# Side-chain swaps in a nanobody against a bacterial EndoU protein

The target was an EndoU nuclease domain-containing protein from Bacillota.

Target sequence: MLGGALDLTGAGGAKLDKTLMKELAESGVKYNADDVVMITKTVDGKLLWLEKGNASSGLKHIVDGHAVHFADKGITDIPSLLNKVLNTTPIKTGSSAKGLYADYLINGIKYRVAYGTNGYIVSFYPID

Starting nanobody, numbered sequentially along the chain: EVQLVESGGGLVQAGGSLRLSCVASGISHDFRALAWYRQPPGNERDWVATINDEKPKPADSVKGRFTVSRDNAKNTLYLQMNSLEPEDTATYYCWDFLEYIWGQGTLVTVSS

Co-folded model of the target and the binder:
């Protein structure tokens, strides 16, 4: 990790949890196993995962719309940050026509995570 | 497997210009995931510029002097650097937010 950029060493070293990947595989939801870049359980026990995705959802969608906002905050490893965020208690949750969301406050920065009812992460971005 | 190769670095006098290229190979998607970073001698890597939502987004320190662009047909991200200053001396790197890989870098030296 290069300190001035906060994380320039590449993909975060976080290993995908084999137990959670097995749980996802057994759940019956549609997902692309080779494209999963982050999986975790939230503090209230919901299984969420992030895929490389496409223009509409997932890591590509996050990068296309928000890479500059993360880069400006010194973040190179977006999935690693998302994992840290999801392991805290949300300050707000809700739903919209586009799905579910949870908001988090980490070190003075608010984030929104948007996800589907099956746990697929759609988007992630700072809201302040 | 994606590989990133930067080129175009060299020695240039202050006030001069350089154009850097980052050629991505093994990639089949567009390059909005790519960004330019730089590492000055003895310092950490800092973000320089990316294209966000089809618009170039430079860091404040290089705004007005550096312009990022891309050529999807050539799988290439460019960094046009104008009005170069000695403080721009660094190894310049391309980063892929989707594949989590760095290129090997290209050295830019700006003399006064």
């Amino acid at each position: 990790m290069l300190g001035g950029a906060l994380d320039l060493t590449g993909a975060g070293g976080a290993k995908l949890d084999k137990t959670l990947m097995k749980e996802l595989a057994e759940s019956g939801v549609k997902y692309n196993a080779d494209d999963v870049v982050m999986i975790t359980k939230t503090v209230d026990g919901k299984l969420l995962w992030l895929e490389k995705g496409n223009a509409s959802s997932g890591l590509k969608h996050i990068v296309d719309g928000h890479a500059v906002h993360f880069a400006d905050k010194g973040i190179t490893d977006i999935p690693s940050l998302l994992n840290k965020v999801l392991n805290t208690t949300p300050i707000k949750t809700g739903s919209s026509a586009k799905g579910l969301y949870a908001d988090y406050l980490i070190n003075g920065i608010k984030y929104r995570v948007a996800y589907g009812t099956n746990g697929y992460i759609v988007s992630f971005y700072p809201i302040d | 497997e994606v590989q990133l190769v930067e080129s175009g670095g060299g020695l240039v006098q202050a006030g001069g210009s350089l154009r850097l290229s980052c050629v991505a190979s093994g990639i089949s998607h567009d390059f909005r995931a790519l960004a330019w970073y730089r590492q000055p001698p003895g310092n950490e890597r800092d973000w320089v510029a990316t294209i966000n939502d089809e618009k170039p987004k430079p860091a404040d320190s290089v705004k007005g002097r550096f312009t990022v662009s891309r050529d999807n047909a050539k799988n290439t991200l460019y960094l046009q650097m104008n009005s170069l200053e000695p403080e721009d001396t660094a190894t310049y790197y391309c980063w892929d937010f989707l594949e989590y890989i760095w290129g090997q870098g290209t050295l830019v030296t700006v003399s006064s």

All structures and binding outcomes below were predicted by computer, not measured.

## 1. Phe97→Lys and Tyr100→Ile

Both swaps lay in the binder's CDR3 loop. Phe97 had rested against target Val63, Ala67, Thr76 and Ile78, and Tyr100 against target Ala11, Leu59 and Pro79. Predicted binding strength was far lower than for the starting design, which remained the working design. No reliable binding arrangement emerged. Placing a charge on a largely nonpolar patch was a plausible cause, although the swaps were not separated.

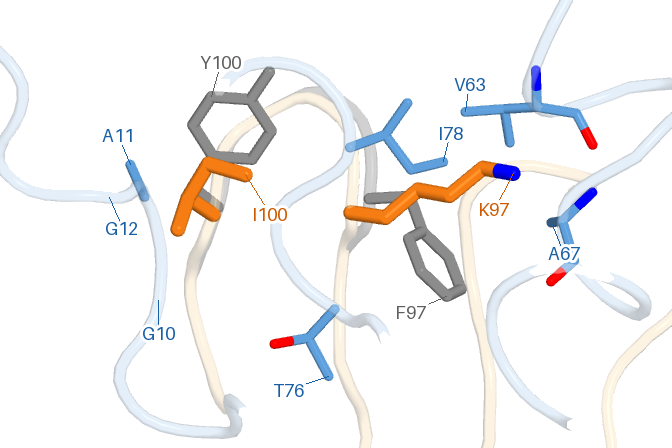
Phe97→Lys and Tyr100→Ile laid onto the earlier pose near target Val63, Ala67 and Ile78, with old side chains gray, new ones orange and target residues blue. These views use one predicted model apiece and draw its polar contacts as dashes; the text goes by what most predictions agree on, which may be fewer bonds.

## 2. Asn52→Trp, Phe97→Arg and Tyr100→Ile

The same two CDR3 positions were changed along with CDR2 Asn52, which had grazed target Val63 to His66 and Val68. Carrying these swaps, the nanobody was probably a far weaker binder, and the mutant was dropped. Its placement was uncertain. Arginine again put a charge at position 97, but the bulky tryptophan may also have interfered.

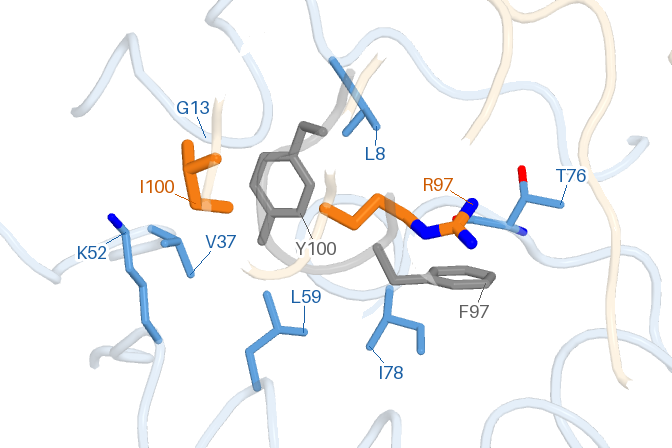
Phe97→Arg and Tyr100→Ile, with target Lys52, Leu59, Thr76 and Ile78.

## 3. Trp95→Met, Phe97→Tyr and Leu98→Arg

Besides Phe97, this mutant altered CDR3 Trp95, which lay against target Thr76, and Leu98, which contacted target Leu59, Lys60 and Val63. Binding was expected to decrease sharply, so the working design was retained. The model could not settle on a complex. Arg98 may have been repelled by target Lys60, though three contacts were disturbed at once.

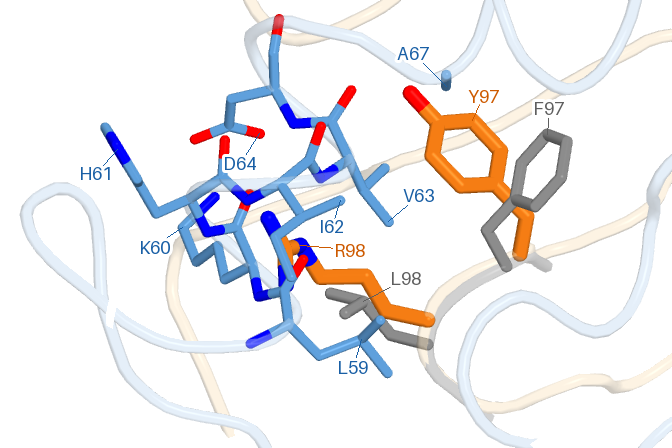
Phe97→Tyr and Leu98→Arg laid onto the earlier pose near target Leu59, Lys60 and Val63.

## 4. Ala33→Gly, Asp53→Phe and Phe97→His

CDR1 Ala33 had only brushed target Val63, and CDR2 Asp53 target Asp64, while Phe97 occupied its nonpolar patch. With these swaps, predicted binding appeared greatly diminished, and none was kept. No dependable pose was found. Histidine retained a ring at position 97 but a smaller, more polar one, which possibly suited the patch poorly.

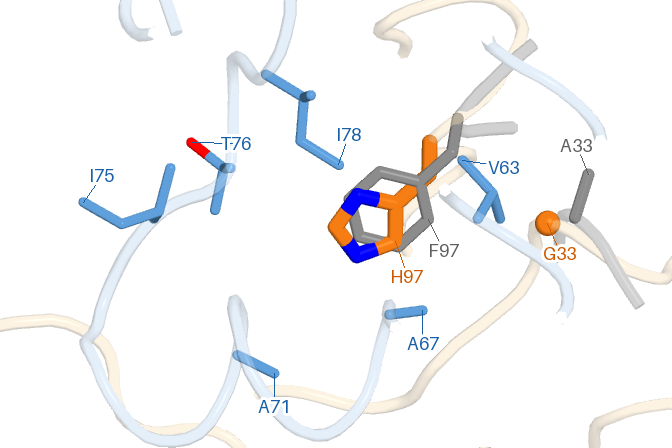
Phe97→His and Ala33→Gly, with target Val63, Ala67, Thr76 and Ile78.

## 5. Trp95→His, Glu99→Tyr and Tyr100→Trp

Binder Glu99 had formed a salt bridge with target Lys52, while Trp95 and Tyr100 met target Thr76 and Pro79, among other residues. The combination severely impaired modelled binding and was discarded. With no trustworthy pose, the cause remained open, although tyrosine could not have preserved the charge pair.

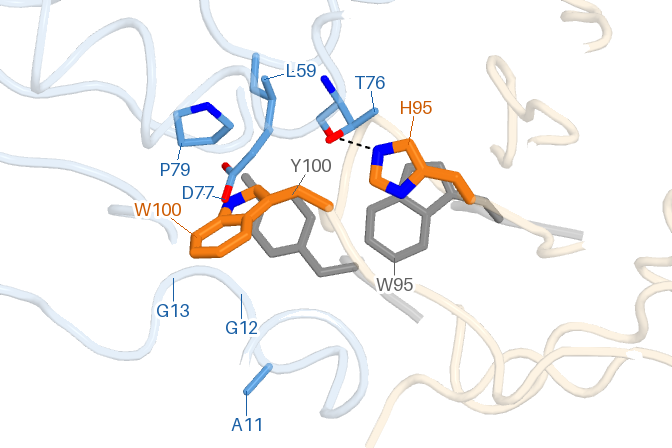
Tyr100→Trp and Trp95→His, with target Ala11, Leu59, Thr76 and Pro79.

## 6. Lys55→Arg and Tyr100→Leu

CDR2 Lys55 had no persistent target contact, whereas Tyr100 reached target Ala11, Leu59 and Pro79. Predicted binding strength was far higher, and this mutant became the working design. Arg55 also stayed clear of the target, and Leu100 contacted only Pro79. A smaller aliphatic side chain may have fitted better there, but the contacts did not explain the gain, and neither swap was tested alone.

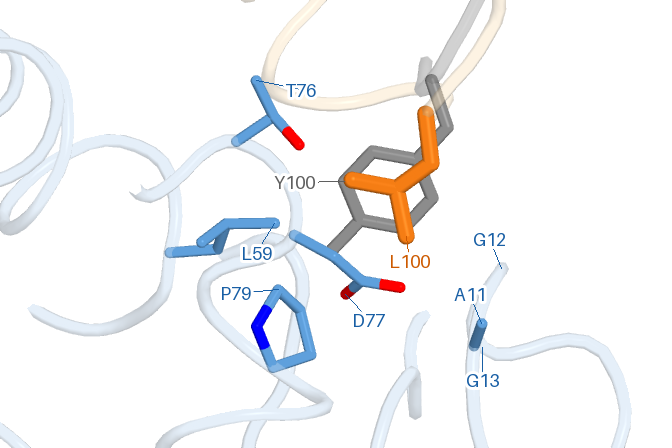
Tyr100→Leu, with target Ala11, Leu59 and Pro79.

## 7. Phe31→Gly and Leu100→Pro

CDR1 Phe31 made no lasting target contact, and Leu100 sat against target Pro79. This mutant was probably a much weaker binder than the working design and was set aside. Gly31 formed a backbone hydrogen bond to target Lys60, and Leu98 reached target Val63. However, Pro100 merely skimmed target Ala11 and Gly12, and Phe97 lost target Thr76. Proline may have distorted CDR3, or glycine loosened CDR1.

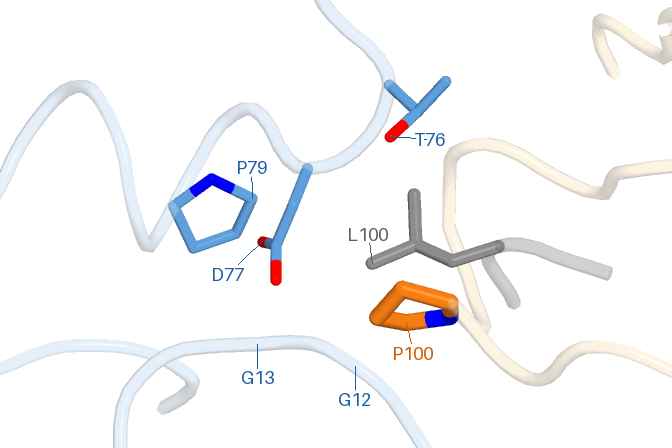
Leu100→Pro, with target Gly12, Thr76 and Pro79.

## 8. Leu98→Asn

In the working design, Leu98 lay against target Leu59 and Lys60. Binding was expected to decrease with this swap, so leucine stayed. The binder shifted, bringing Asn98 to target Val63 and Leu100 to target Leu59. Framework Trp47 lost target Val68, and the bridge from Glu99 to target Lys52 broke. A polar amide was likely a poor partner for leucine and the hydrocarbon stem of lysine.

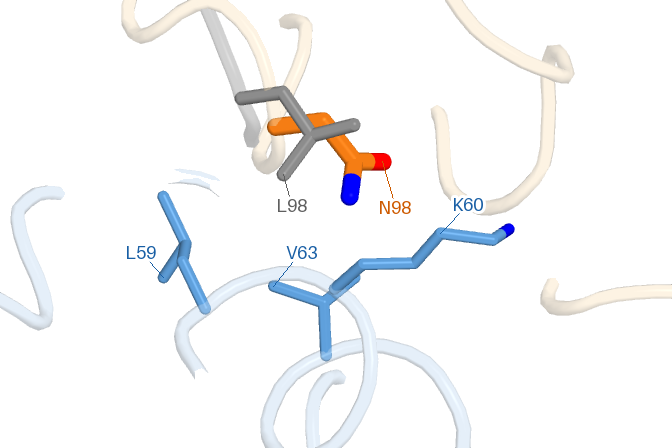
Leu98→Asn, with target Leu59, Lys60 and Val63.

## 9. Trp95→Asp, Leu98→Phe and Glu99→Trp

Trp95 both contacted target Thr76 and hydrogen-bonded to its backbone. Leu98 met target Leu59 and Lys60, and Glu99 paired with target Lys52. In the presence of these swaps, predicted binding fell steeply, and the mutant was rejected. The binder could not be placed reliably. Removing both the indole hydrogen-bond donor and the salt bridge may have contributed.

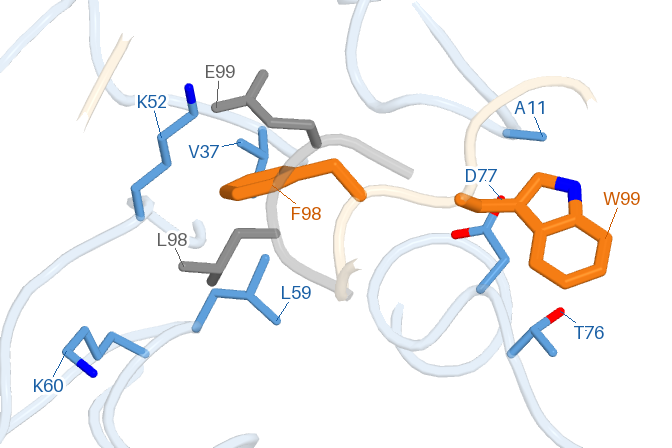
Glu99→Trp and Leu98→Phe laid onto the earlier pose near target Lys52, Leu59 and Lys60.

## 10. Leu98→Ile

This swap exchanged the CDR3 leucine facing target Leu59 and Lys60 for its isomer. It improved modelled binding and was carried into the working design. Ile98 kept both contacts and added target Lys52 and Val63. Branching closer to the backbone probably matched this surface better while remaining nonpolar.

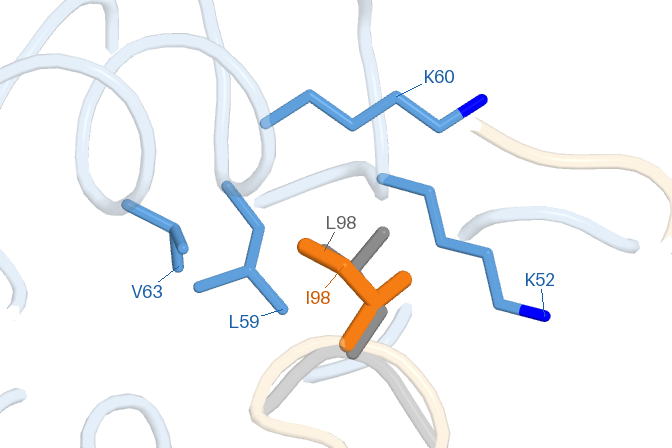
Leu98→Ile, with target Lys52, Leu59, Lys60 and Val63.

## 11. Asn52→Lys, Phe97→Tyr and Ile98→Trp

Binder Asn52 now hydrogen-bonded to the backbone of target Gly65, Ala67 and Val68 and leaned on Val68. Phe97 and Ile98 covered neighboring patches that shared target Val63. Predicted binding strength was far below that of the working design, which was retained. No credible complex was obtained. All three replacements were larger, so crowding was one possible cause.

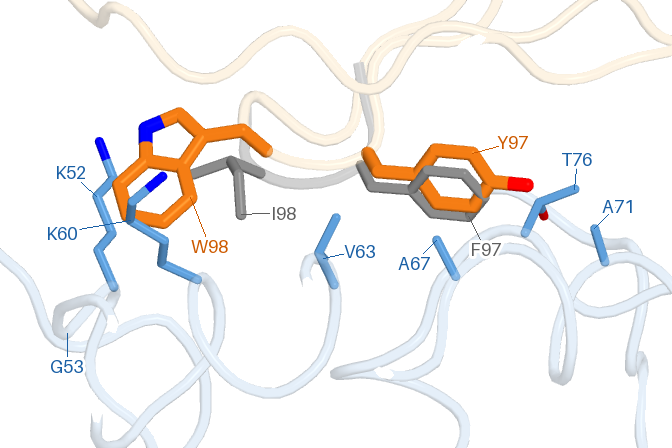
Phe97→Tyr and Ile98→Trp, with target Lys52, Lys60, Val63 and Ala67.

## 12. Phe97→Leu

Phe97, which spanned target Val63, Ala67, Thr76 and Ile78, was changed alone. Carrying leucine, the nanobody was probably a far weaker binder, so phenylalanine stayed. Leu97 reached only Val63 and Ala67, and Trp47 lost target Val68. New hydrogen bonds from binder Asn52 and Arg55 to the backbone of target Val63 and Asp64, respectively, did not compensate. Hydrophobicity alone seemed insufficient without the reach of the phenyl ring.

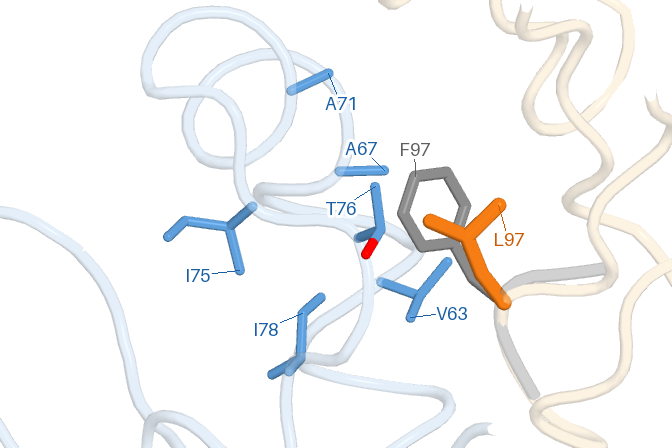
Phe97→Leu, with target Val63, Ala67, Thr76 and Ile78.

## 13. Arg32→Leu and Asn52→Ser

CDR1 Arg32 formed a salt bridge with target Asp64, and Asn52 held three hydrogen bonds to the target backbone. Binding was expected to stay about level, and the working design was unchanged. Leu32 made no consistent contact, and Ser52 kept only the packing against target Val68. These polar interactions apparently added little net benefit, perhaps because water could replace them.

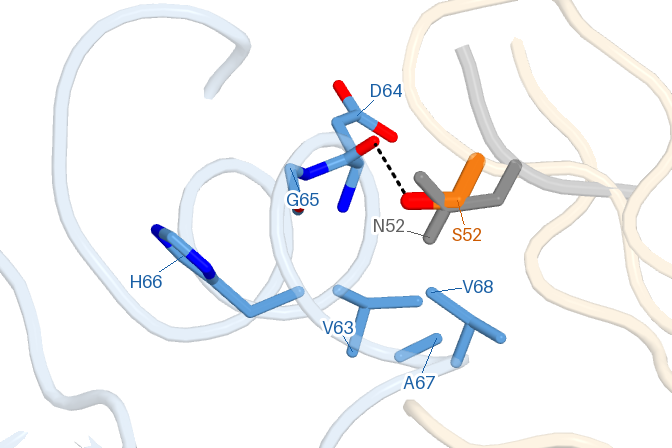
Asn52→Ser, with target Gly65, Ala67 and Val68.

## 14. Ala33→Tyr

The small CDR1 Ala33 made only glancing contact with target Val63. With tyrosine there, predicted binding appeared essentially unaffected, and the mutant was not adopted. Tyr33 lay against target Lys60, Val63 and Asp64 and hydrogen-bonded to Asp64, while the binder shifted and Ile98 lost Val63. The added contacts may have been offset by that rearrangement.

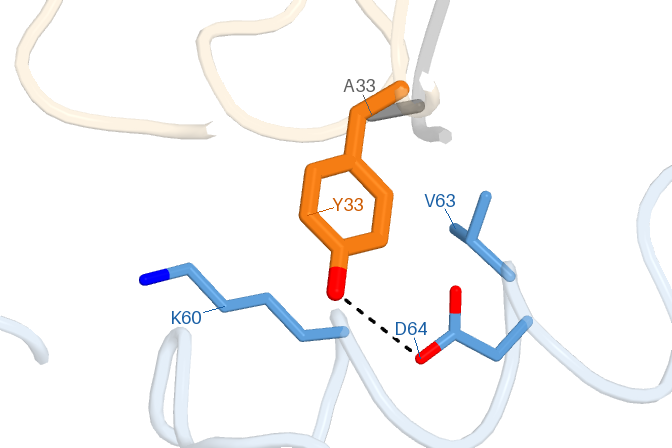
Ala33→Tyr, with target Lys60, Val63 and Asp64.

## 15. Asn52→Val

This swap replaced the CDR2 amide bonded to the backbone of target Gly65, Ala67 and Val68. It scarcely moved modelled binding and was not kept. Val52 only grazed target Val63, Asp64 and Ala67, while Trp95 gained contact with target Asp77. As with serine, the result suggested that the amide's hydrogen bonds were dispensable.

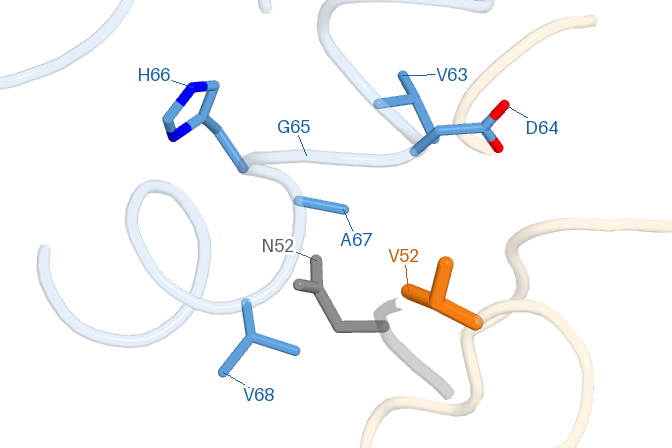
Asn52→Val, with target Val63, Asp64, Ala67 and Val68.

## 16. Ala33→Tyr, Asp53→Lys and Glu54→Asp

Ala33 lightly touched target Val63. In CDR2, Asp53 shared a backbone-to-backbone hydrogen bond with target Asp64, and Glu54 had no stable contact. Predicted binding strength was higher, and the mutant became the working design. The pose shifted, and Tyr33 again met target Lys60, Val63 and Asp64, hydrogen-bonding to the last. Lys53 only brushed Asp64, and Asp54 stayed clear.

Since Tyr33 alone had been neutral, the gain appeared to require one or both CDR2 swaps. Reversing the charge near target Asp64 may have eased repulsion, although no new salt bridge was seen.

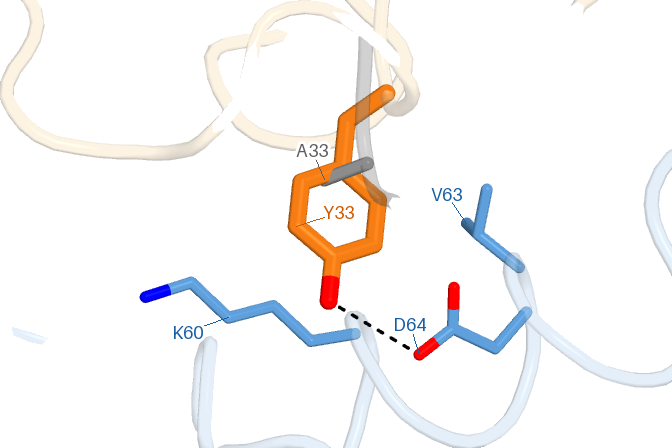
Ala33→Tyr, with target Lys60, Val63 and Asp64.

## 17. Trp95→Leu, Phe97→Tyr and Glu99→Trp

In CDR3, Trp95 was hydrogen-bonded to target Thr76, Phe97 spanned target Val63 to Ile78, and Glu99 paired with target Lys52. The mutant was probably a far weaker binder and was discarded. Its pose could not be established. Loss of the hydrogen bond, loss of the salt bridge and the added hydroxyl were all possible causes.

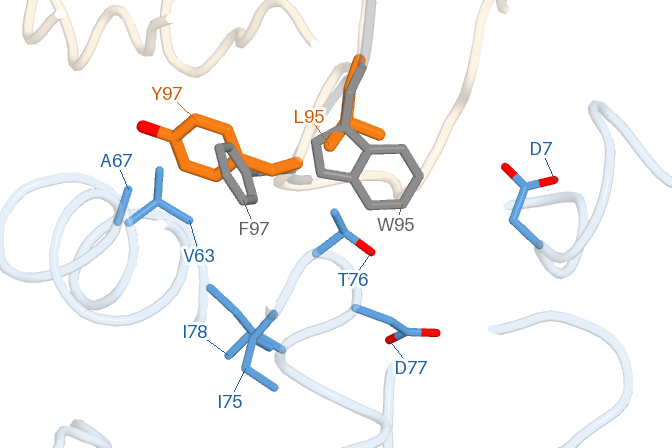
Phe97→Tyr and Trp95→Leu laid onto the earlier pose near target Val63, Ala67, Thr76 and Ile78.

## What the predictions favored

The best design was mutant 16, carrying Ala33→Tyr, Asp53→Lys, Glu54→Asp, Lys55→Arg, Leu98→Ile and Tyr100→Leu. It was predicted to bind far better than the starting design, with a confidently modelled interface.

Final sequence: EVQLVESGGGLVQAGGSLRLSCVASGISHDFRYLAWYRQPPGNERDWVATINKDRPKPADSVKGRFTVSRDNAKNTLYLQMNSLEPEDTATYYCWDFIELIWGQGTLVTVSS

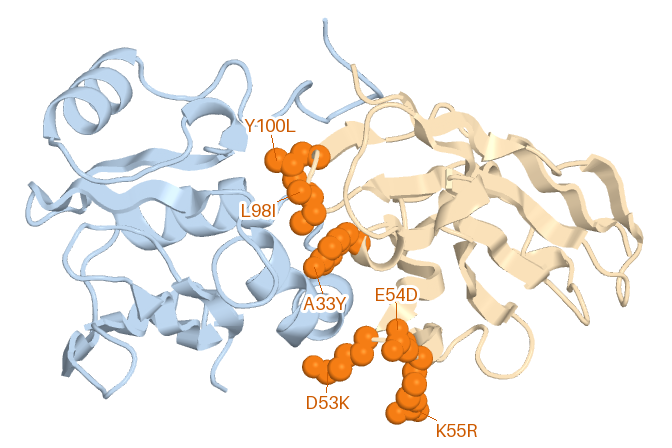
The final complex, with the target pale blue, the binder pale orange and side chains differing from the start as orange spheres.

The predictions favored an interface carried by CDR3, with phenylalanine at binder position 97 spanning target Val63, Ala67, Thr76 and Ile78. Aliphatic side chains suited the nearby positions: isoleucine at 98 against target Lys52, Leu59 and Lys60, and leucine at 100, tested together with Arg55, against target Pro79. Binder Trp95 on target Thr76 and Glu99 paired with target Lys52 appeared worth keeping, although both were changed only in combinations.

Around this core, framework Tyr37 and Trp102 met target Thr76, and Trp47 met target Val68 and Ala71. Near target Asp64, the predictions favored binder Tyr33 combined with Lys53 and Asp54, while the polar contacts of Arg32 and Asn52 seemed replaceable. They disfavored a polar amide at 98, proline at 100 combined with glycine at 31, and every mutant that replaced Phe97.